A phenylalanine on a strand lay at one side of the site on the target, a pyridoxamine 5'-phosphate oxidase family protein from a Clostridiales bacterium. The binder was a 90-residue minibinder that met the target mainly through its second and fourth helices and its C-terminal tail. All structures and outcomes here were computed, not measured.

Target sequence: MSKIMKPDELRRHIKNFLSGNRFGSLGTCMNNMPRSSPVQYFLGQDLEIYILSAGGTKFQYIQHNPNVCLLVNTEYTNYTRIEGVQVFGRAVTSEEEPRLLHEAMEFCPDCHTIESLKDTIKVIKIIPEEIIYLNSRETGDRTKQVLTKEHITRQKTQFDRELVFQ

Starting binder: SIRFTKAEAKVVLERHLEEMARAAQASPDNRGIYLVVGRNIERFRAIFRRLSDGEVDRIARRVIARYGLSRRNAARVGSILLFAIIITSD

The two are predicted to dock like this:
Amino acid sequence: MSKIMKPDELRRHIKNFLSGNRFGSLGTCMNNMPRSSPVQYFLGQDLEIYILSAGGTKFQYIQHNPNVCLLVNTEYTNYTRIEGVQVFGRAVTSEEEPRLLHEAMEFCPDCHTIESLKDTIKVIKIIPEEIIYLNSRETGDRTKQVLTKEHITRQKTQFDRELVFQ
Amino acid sequence: SIRFTKAEAKVVLERHLEEMARAAQASPDNRGIYLVVGRNIERFRAIFRRLSDGEVDRIARRVIARYGLSRRNAARVGSILLFAIIITSD
Repeated sequence: MSKIMKPDELRRHIKNFLSGNRFGSLGTCMNNMPRSSPVQYFLGQDLEIYILSAGGTKFQYIQHNPNVCLLVNTEYTNYTRIEGVQVFGRAVTSEEEPRLLHEAMEFCPDCHTIESLKDTIKVIKIIPEEIIYLNSRETGDRTKQVLTKEHITRQKTQFDRELVFQ
Repeated sequence: SIRFTKAEAKVVLERHLEEMARAAQASPDNRGIYLVVGRNIERFRAIFRRLSDGEVDRIARRVIARYGLSRRNAARVGSILLFAIIITSD
């Protein structure tokens, strides 16, 4: 029984799920103290994640410890019909890299968001390192599947390599 | 650091929601609604520290009804109000 997806298929399912949702919970940590913050996010290239924020304690937490986790999940109204993603990665903010404001504009779904908020908005970018996916709705299987760092960026296929040798 | 009493927060929130409602009615473009949020972000932060979600919802529903917002315009205001809550969250 083919319950475990190959990396390319898993990556596609993760991308589709993240693209179909807008909200998540961002986990940060400073001095062994965790914080969970509600966020709205959007995707960039290579499953990178952008979060707009007007500031707050989570920026201090990220500056101290860039390791973060973004949880995105469905409402659990039925324990056999759940779907969720945990994105583990490193965060960088526009407080350290002002260019992230411009970069985020290229991917932001509403082109007026950053422009209209320019002097008050900050950006958090998550560079993913490991993504854990669970979807029990299609197969009933709650086995978590892991997309590791080497598979987050799209891999060249064997066909692509053979074209180069022509 | 803006600090409001609960009564002040309700008045200021209603005023900003009225601005958002007028912006929604004036244009299908969300720029005007986002500008209200951007110009008043610290006031929104102070409001959301004082008011419960229920209190915010009741005021928003009152403004939507008072301005007779279409279903579409009410959704635009509601979505951007939610955005304001999220981006000012700590």

Each step was compared with the parent sequence, meaning the best design at that point. All swaps were in the binder, and the residues they are described as contacting belong to the target.

The first step, I87L, changed a helix 4 isoleucine that touched the target's Ser53, Ala54 and Ile121. Carrying I87L, the binder was essentially unchanged in predicted binding, and the swap was not kept. Leucine retained the backbone hydrogen bond with Ala54 and lay against Leu52, Ser53 and Ile121, apparently an even trade between similar hydrophobic side chains.

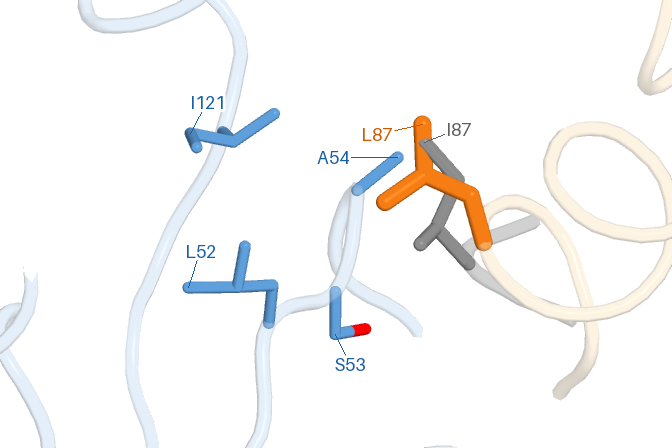
I87L is shown with the old side chain in gray, the new one in orange, and target Leu52, Ser53, Ala54 and Ile121 in blue. Throughout, dashed lines are the polar contacts of just the one model drawn; the text counts only contacts that most of the models share.

D29Q replaced a loop aspartate that touched and hydrogen-bonded to target His112. The bottom line was far poorer predicted binding. The variant could not be placed reliably. The hydrogen bond alone seemed an unlikely explanation, since the previous step had lost it without penalty.

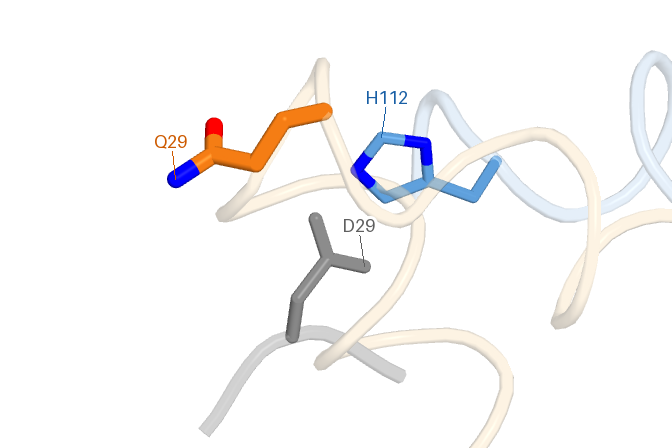
D29Q is overlaid on the parent's pose beside target His112.

D90L replaced the terminal aspartate, which hydrogen-bonded to target Ser37 and Thr57 and rested against Gly56. The computed effect on binding was strongly unfavorable, and no dependable binding geometry emerged. A flexible, nonpolar side chain may have done little to hold the tail against this polar patch.

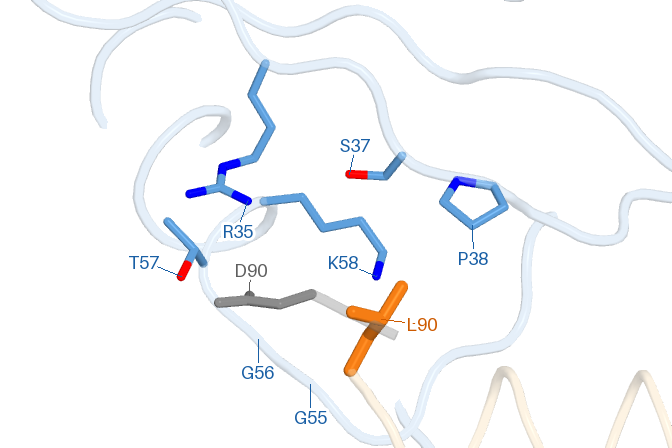
D90L is shown near target Ser37, Gly56, Thr57 and Lys58.

D90G removed the same aspartate's side chain, which had bonded to Thr57. For predicted binding, the swap was highly detrimental. The binder's position was again uncertain, and glycine plausibly left the tail too mobile.

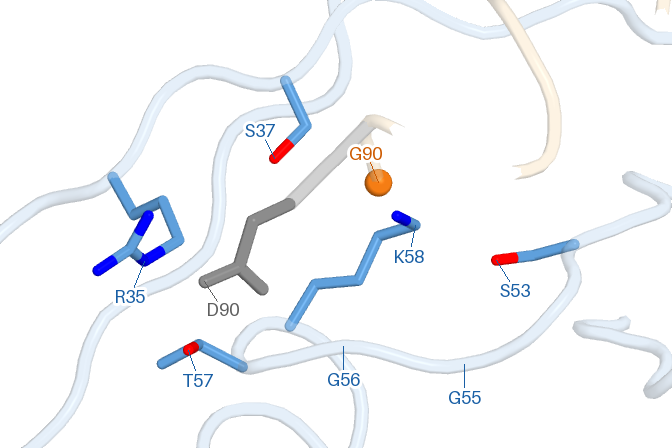
D90G is superimposed on the parent's pose near target Ser37, Gly56, Thr57 and Lys58.

The next step paired Y34M with D90P. Binder Tyr34, on helix 2, had hydrogen-bonded to Asp110 and touched Thr113, while Asp90 held the tail near Thr57. Predicted binding went up, and both swaps entered the parent sequence. Met34 lay against Thr113, Ile114 and Leu117, and Pro90 made backbone hydrogen bonds with Thr57 and Lys58. Methionine may have suited the largely nonpolar helix face and proline may have steadied the tail, but this step could not separate them.

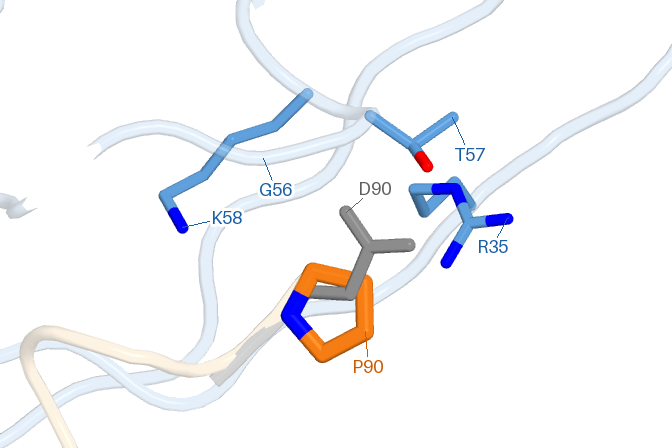
D90P is shown with target Arg35, Gly56, Thr57 and Lys58.

F83A removed a helix 4 ring that rested on target Ile114 and Leu117. The variant was predicted to be a much weaker binder than the parent sequence. It had no trustworthy placement, probably because alanine was too small to cover these hydrophobic residues.

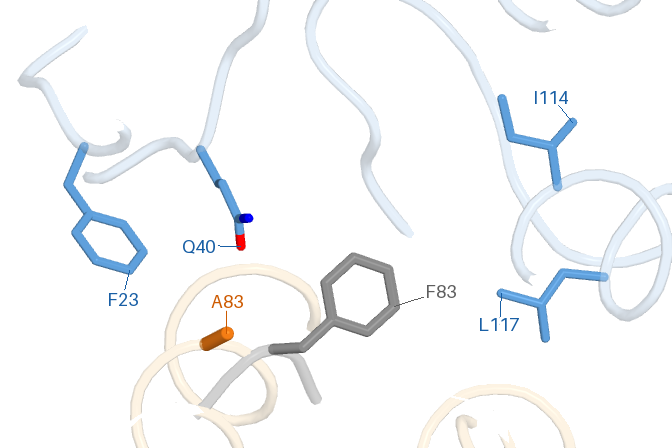
F83A is shown with target Phe23, Gln40, Ile114 and Leu117.

I41F enlarged a helix 2 residue in contact with target Ala54. Carrying it, the binder was severely impaired in modelled binding. No reliable complex was obtained; the ring may have been too bulky for the space beside the target loop.

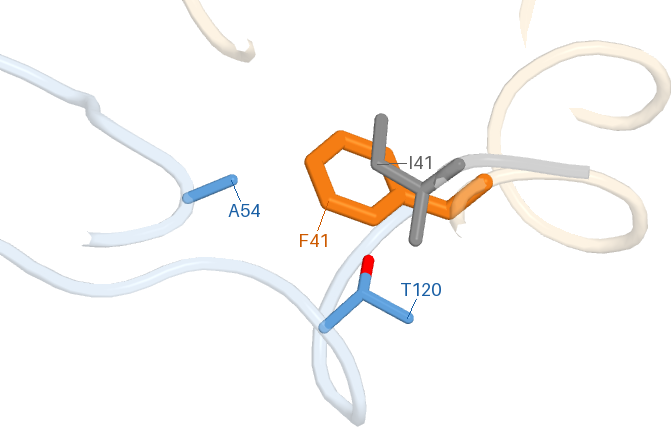
I41F is shown with target Ala54 and Thr120.

S89L changed a tail serine that touched target Pro38 and bonded through its backbone to Lys58. The result was far poorer computed binding, with the binder's orientation unresolved. Leucine could in principle make the same backbone bond, so crowding was a plausible cause.

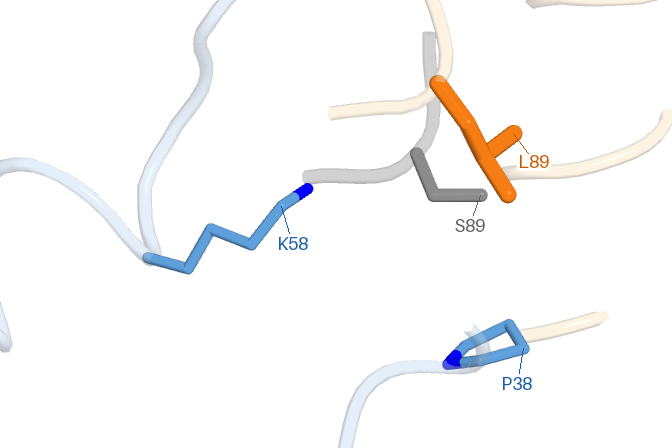
S89L is shown with target Pro38 and Lys58.

A65E put a charge on helix 3, where alanine had no consistent contact with the target. The predicted effect was neutral, and the swap was dropped. Glutamate found no steady partner either, as expected outside the interface.

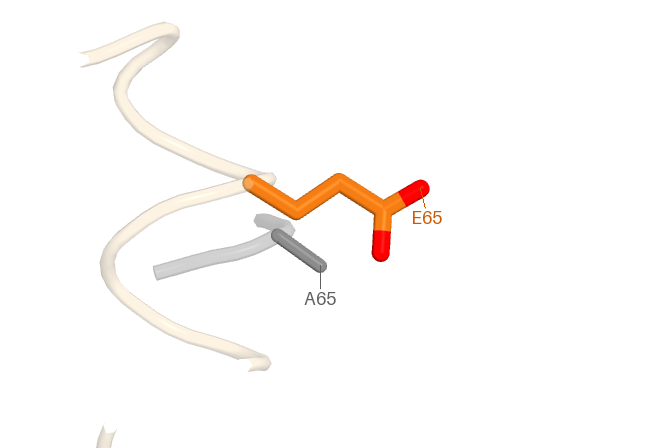
A65E is shown with no target residue close enough to draw.

L82Y replaced a helix 4 leucine that lay against target Phe23. For modelled binding it was beneficial, and it joined the parent sequence. Tyr82 kept the same partner, suggesting that an aromatic ring matched the phenylalanine better than an aliphatic side chain did.

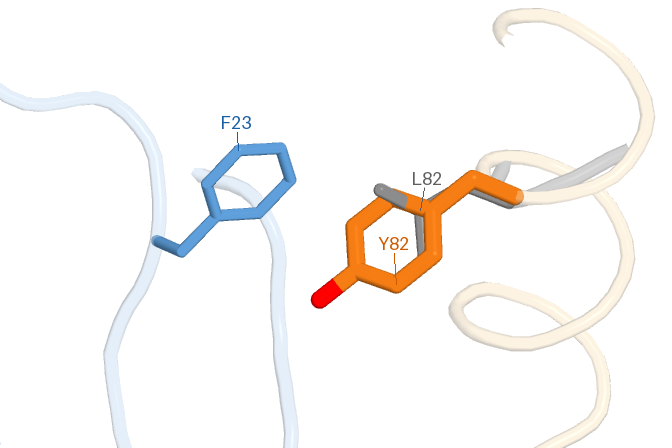
L82Y is shown beside target Phe23.

P90D restored aspartate in place of the proline whose backbone bonded to target Thr57 and Lys58. Predicted binding stayed about level, so proline remained. Aspartate recovered its bonds to Ser37 and Thr57, perhaps securing through polar contacts what proline secured through rigidity. The tie pointed to Met34 as the likelier source of the earlier paired gain.

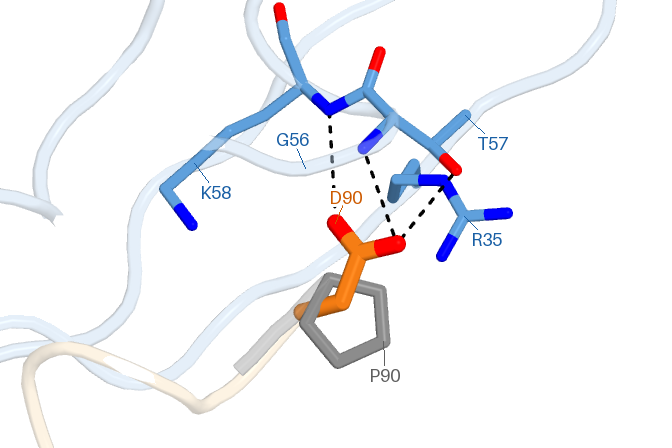
P90D is shown with target Arg35, Gly56, Thr57 and Lys58.

R45T shortened a helix 2 arginine that hydrogen-bonded to the backbone of target Ala54. The variant was expected to bind much more weakly than the parent sequence. Thr45 made no lasting contact, and binder Ile87 also lost its packing against Ala54. Beta-branched threonine suits helices poorly and may have disturbed the local fit, beyond simply removing a bond.

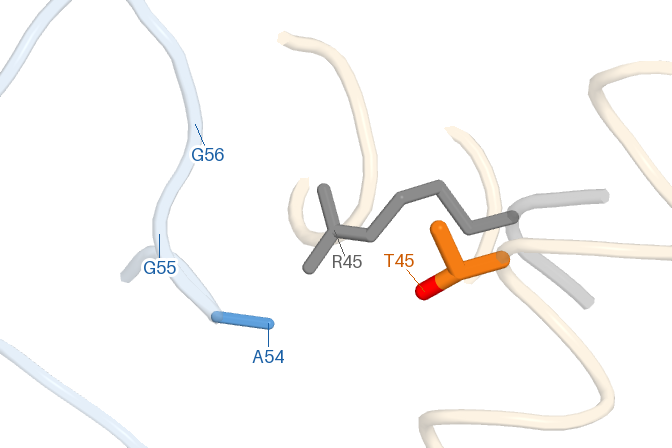
R45T is shown with target Ala54, Gly55 and Gly56.

R31G removed a helix 2 side chain that leaned on target His112. With this swap, the binder was impaired in predicted binding. Gly31 made a backbone hydrogen bond to Ser116, which apparently did not offset the lost packing or the added flexibility in the helix.

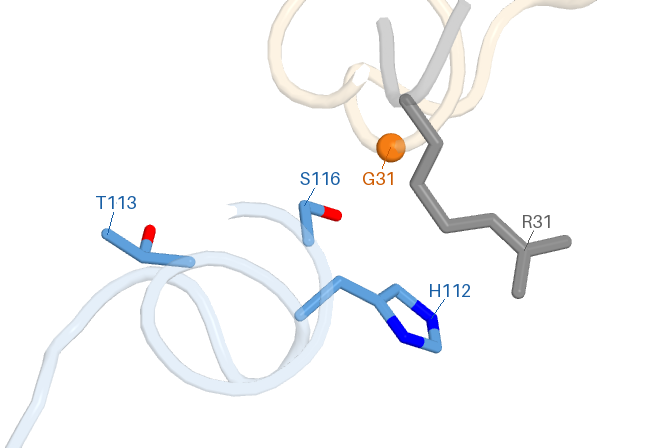
R31G is shown with target His112, Thr113 and Ser116.

L35S replaced a helix 2 leucine resting on target Ser116. On balance, computed binding was unaffected, and leucine stayed. Serine only grazed Ser116, suggesting that this contact contributed little.

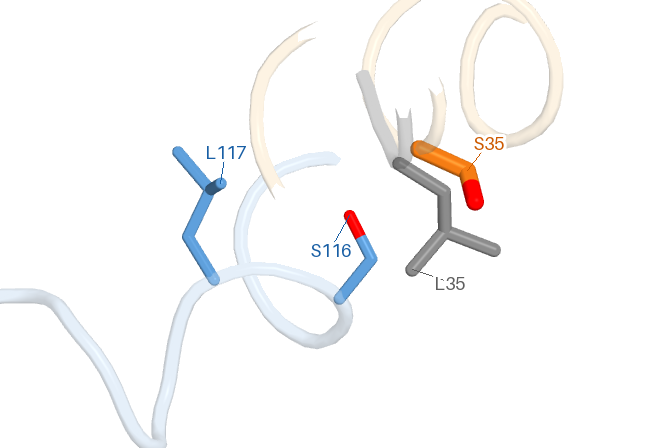
L35S is shown with target Ser116 and Leu117.

Y82A and F83R together replaced the rings that met target Phe23 and the Ile114 and Leu117 patch, respectively. The prediction for the pair was strongly unfavorable. Ala82 lost contact, Arg83 touched Gln40 and formed a salt bridge with Asp110, and binder Ile87 no longer packed against Ser53 or Ala54. The salt bridge seemingly could not replace hydrophobic coverage, although neither swap could be blamed alone.

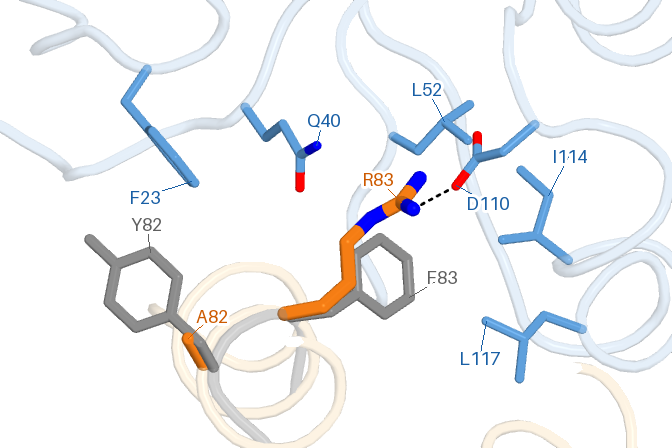
Y82A and F83R are shown with target Phe23, Gln40, Asp110, Ile114 and Leu117.

V11A and L35E changed a helix 1 valine with no regular target contact and the leucine beside target Ser116. For predicted binding the pair was neutral, and neither was retained. Ala11 stayed out of the interface and Glu35 merely brushed Ser116, consistent with two tolerant positions.

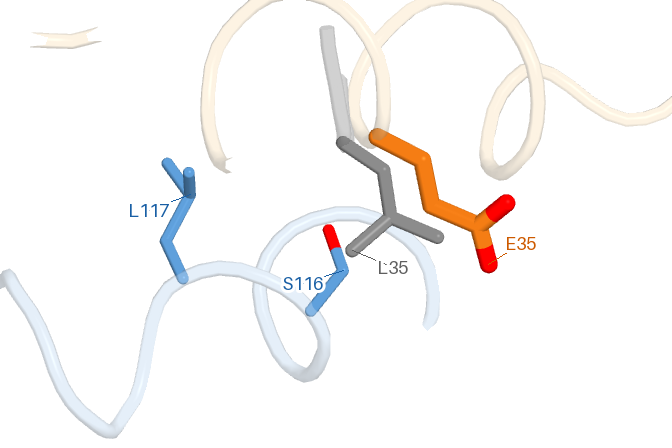
L35E is shown with target Ser116 and Leu117.

I87Y replaced the isoleucine that touched target Ser53 and Ala54 and bonded to both through its backbone. Modelled binding went up, and the swap was carried forward. Tyr87 kept the Ala54 bond, extended its packing to Leu52, Leu117 and Ile121, and hydrogen-bonded to the Thr120 side chain and the backbones of Thr120 and Ile121. Unlike leucine, tyrosine could probably both fill this hydrophobic pocket and reach its polar edge.

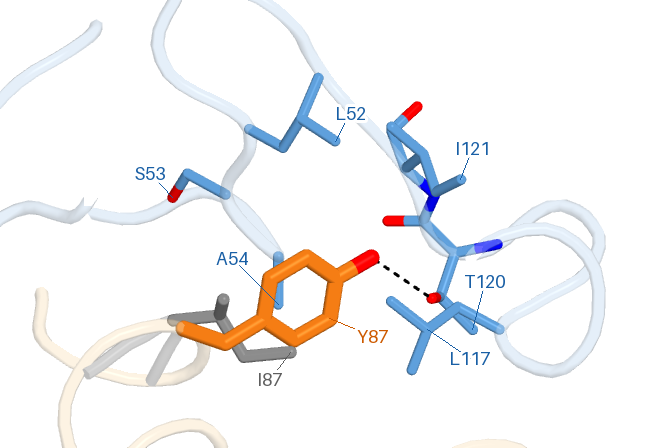
I87Y is shown with target Leu52, Ser53, Ala54, Leu117, Thr120 and Ile121.

R45L exchanged the arginine bonded to the backbone of target Ala54 for leucine. The variant was predicted to bind much like the parent sequence, so arginine stayed. Leu45 had no persistent contact, while binder Ile41 regained its packing against Ala54. The arginine's bond was thus dispensable here. The contrast with threonine may have reflected leucine's greater helix preference or the added support of Tyr87.

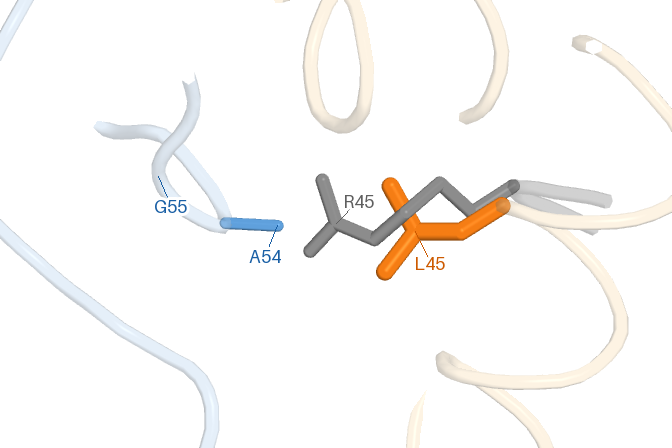
R45L is shown with target Ala54 and Gly55.

The best design carried Y34M, L82Y, I87Y and D90P. It was predicted to bind far better than the starting binder, with a confidently modelled interface.

Final binder: SIRFTKAEAKVVLERHLEEMARAAQASPDNRGIMLVVGRNIERFRAIFRRLSDGEVDRIARRVIARYGLSRRNAARVGSILYFAIIYTSP

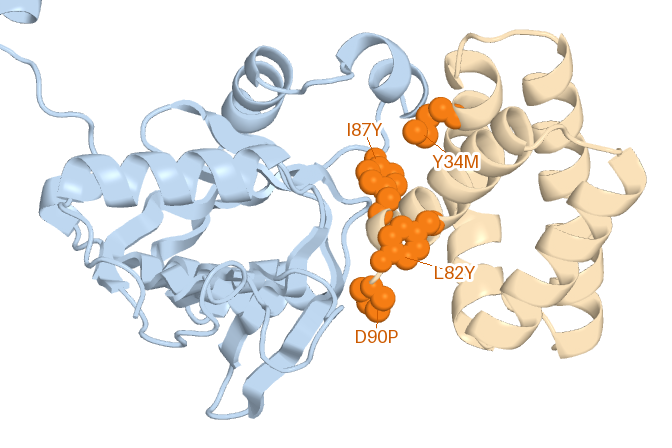
The final complex is shown with the target in pale blue, the binder in pale orange, and side chains that differ from the start as orange spheres.

Overall, the predictions favored an aromatic face on binder helix 4: Tyr82 against target Phe23, Phe83 over Ile114 and Leu117, and Tyr87 among Leu52, Leu117 and Ile121 with its hydroxyl at the Thr120 loop. Binder Ile86, never varied, covered target Pro38 to Gln40. On helix 2, they favored Arg31 against His112, Ile41 beside the target loops, a helix-friendly residue at position 45 and, probably, nonpolar Met34 against Thr113 and Leu117. The tail did best with small Ser89 and either proline or aspartate at position 90, next to target Thr57 and Lys58. Binder positions 11, 35 and 65 tolerated the swaps tried. The changes to avoid were stripping the helix 4 rings, adding bulk at 41 or 89, and placing glutamine at 29, glycine at 31, threonine at 45, or leucine or glycine at 90.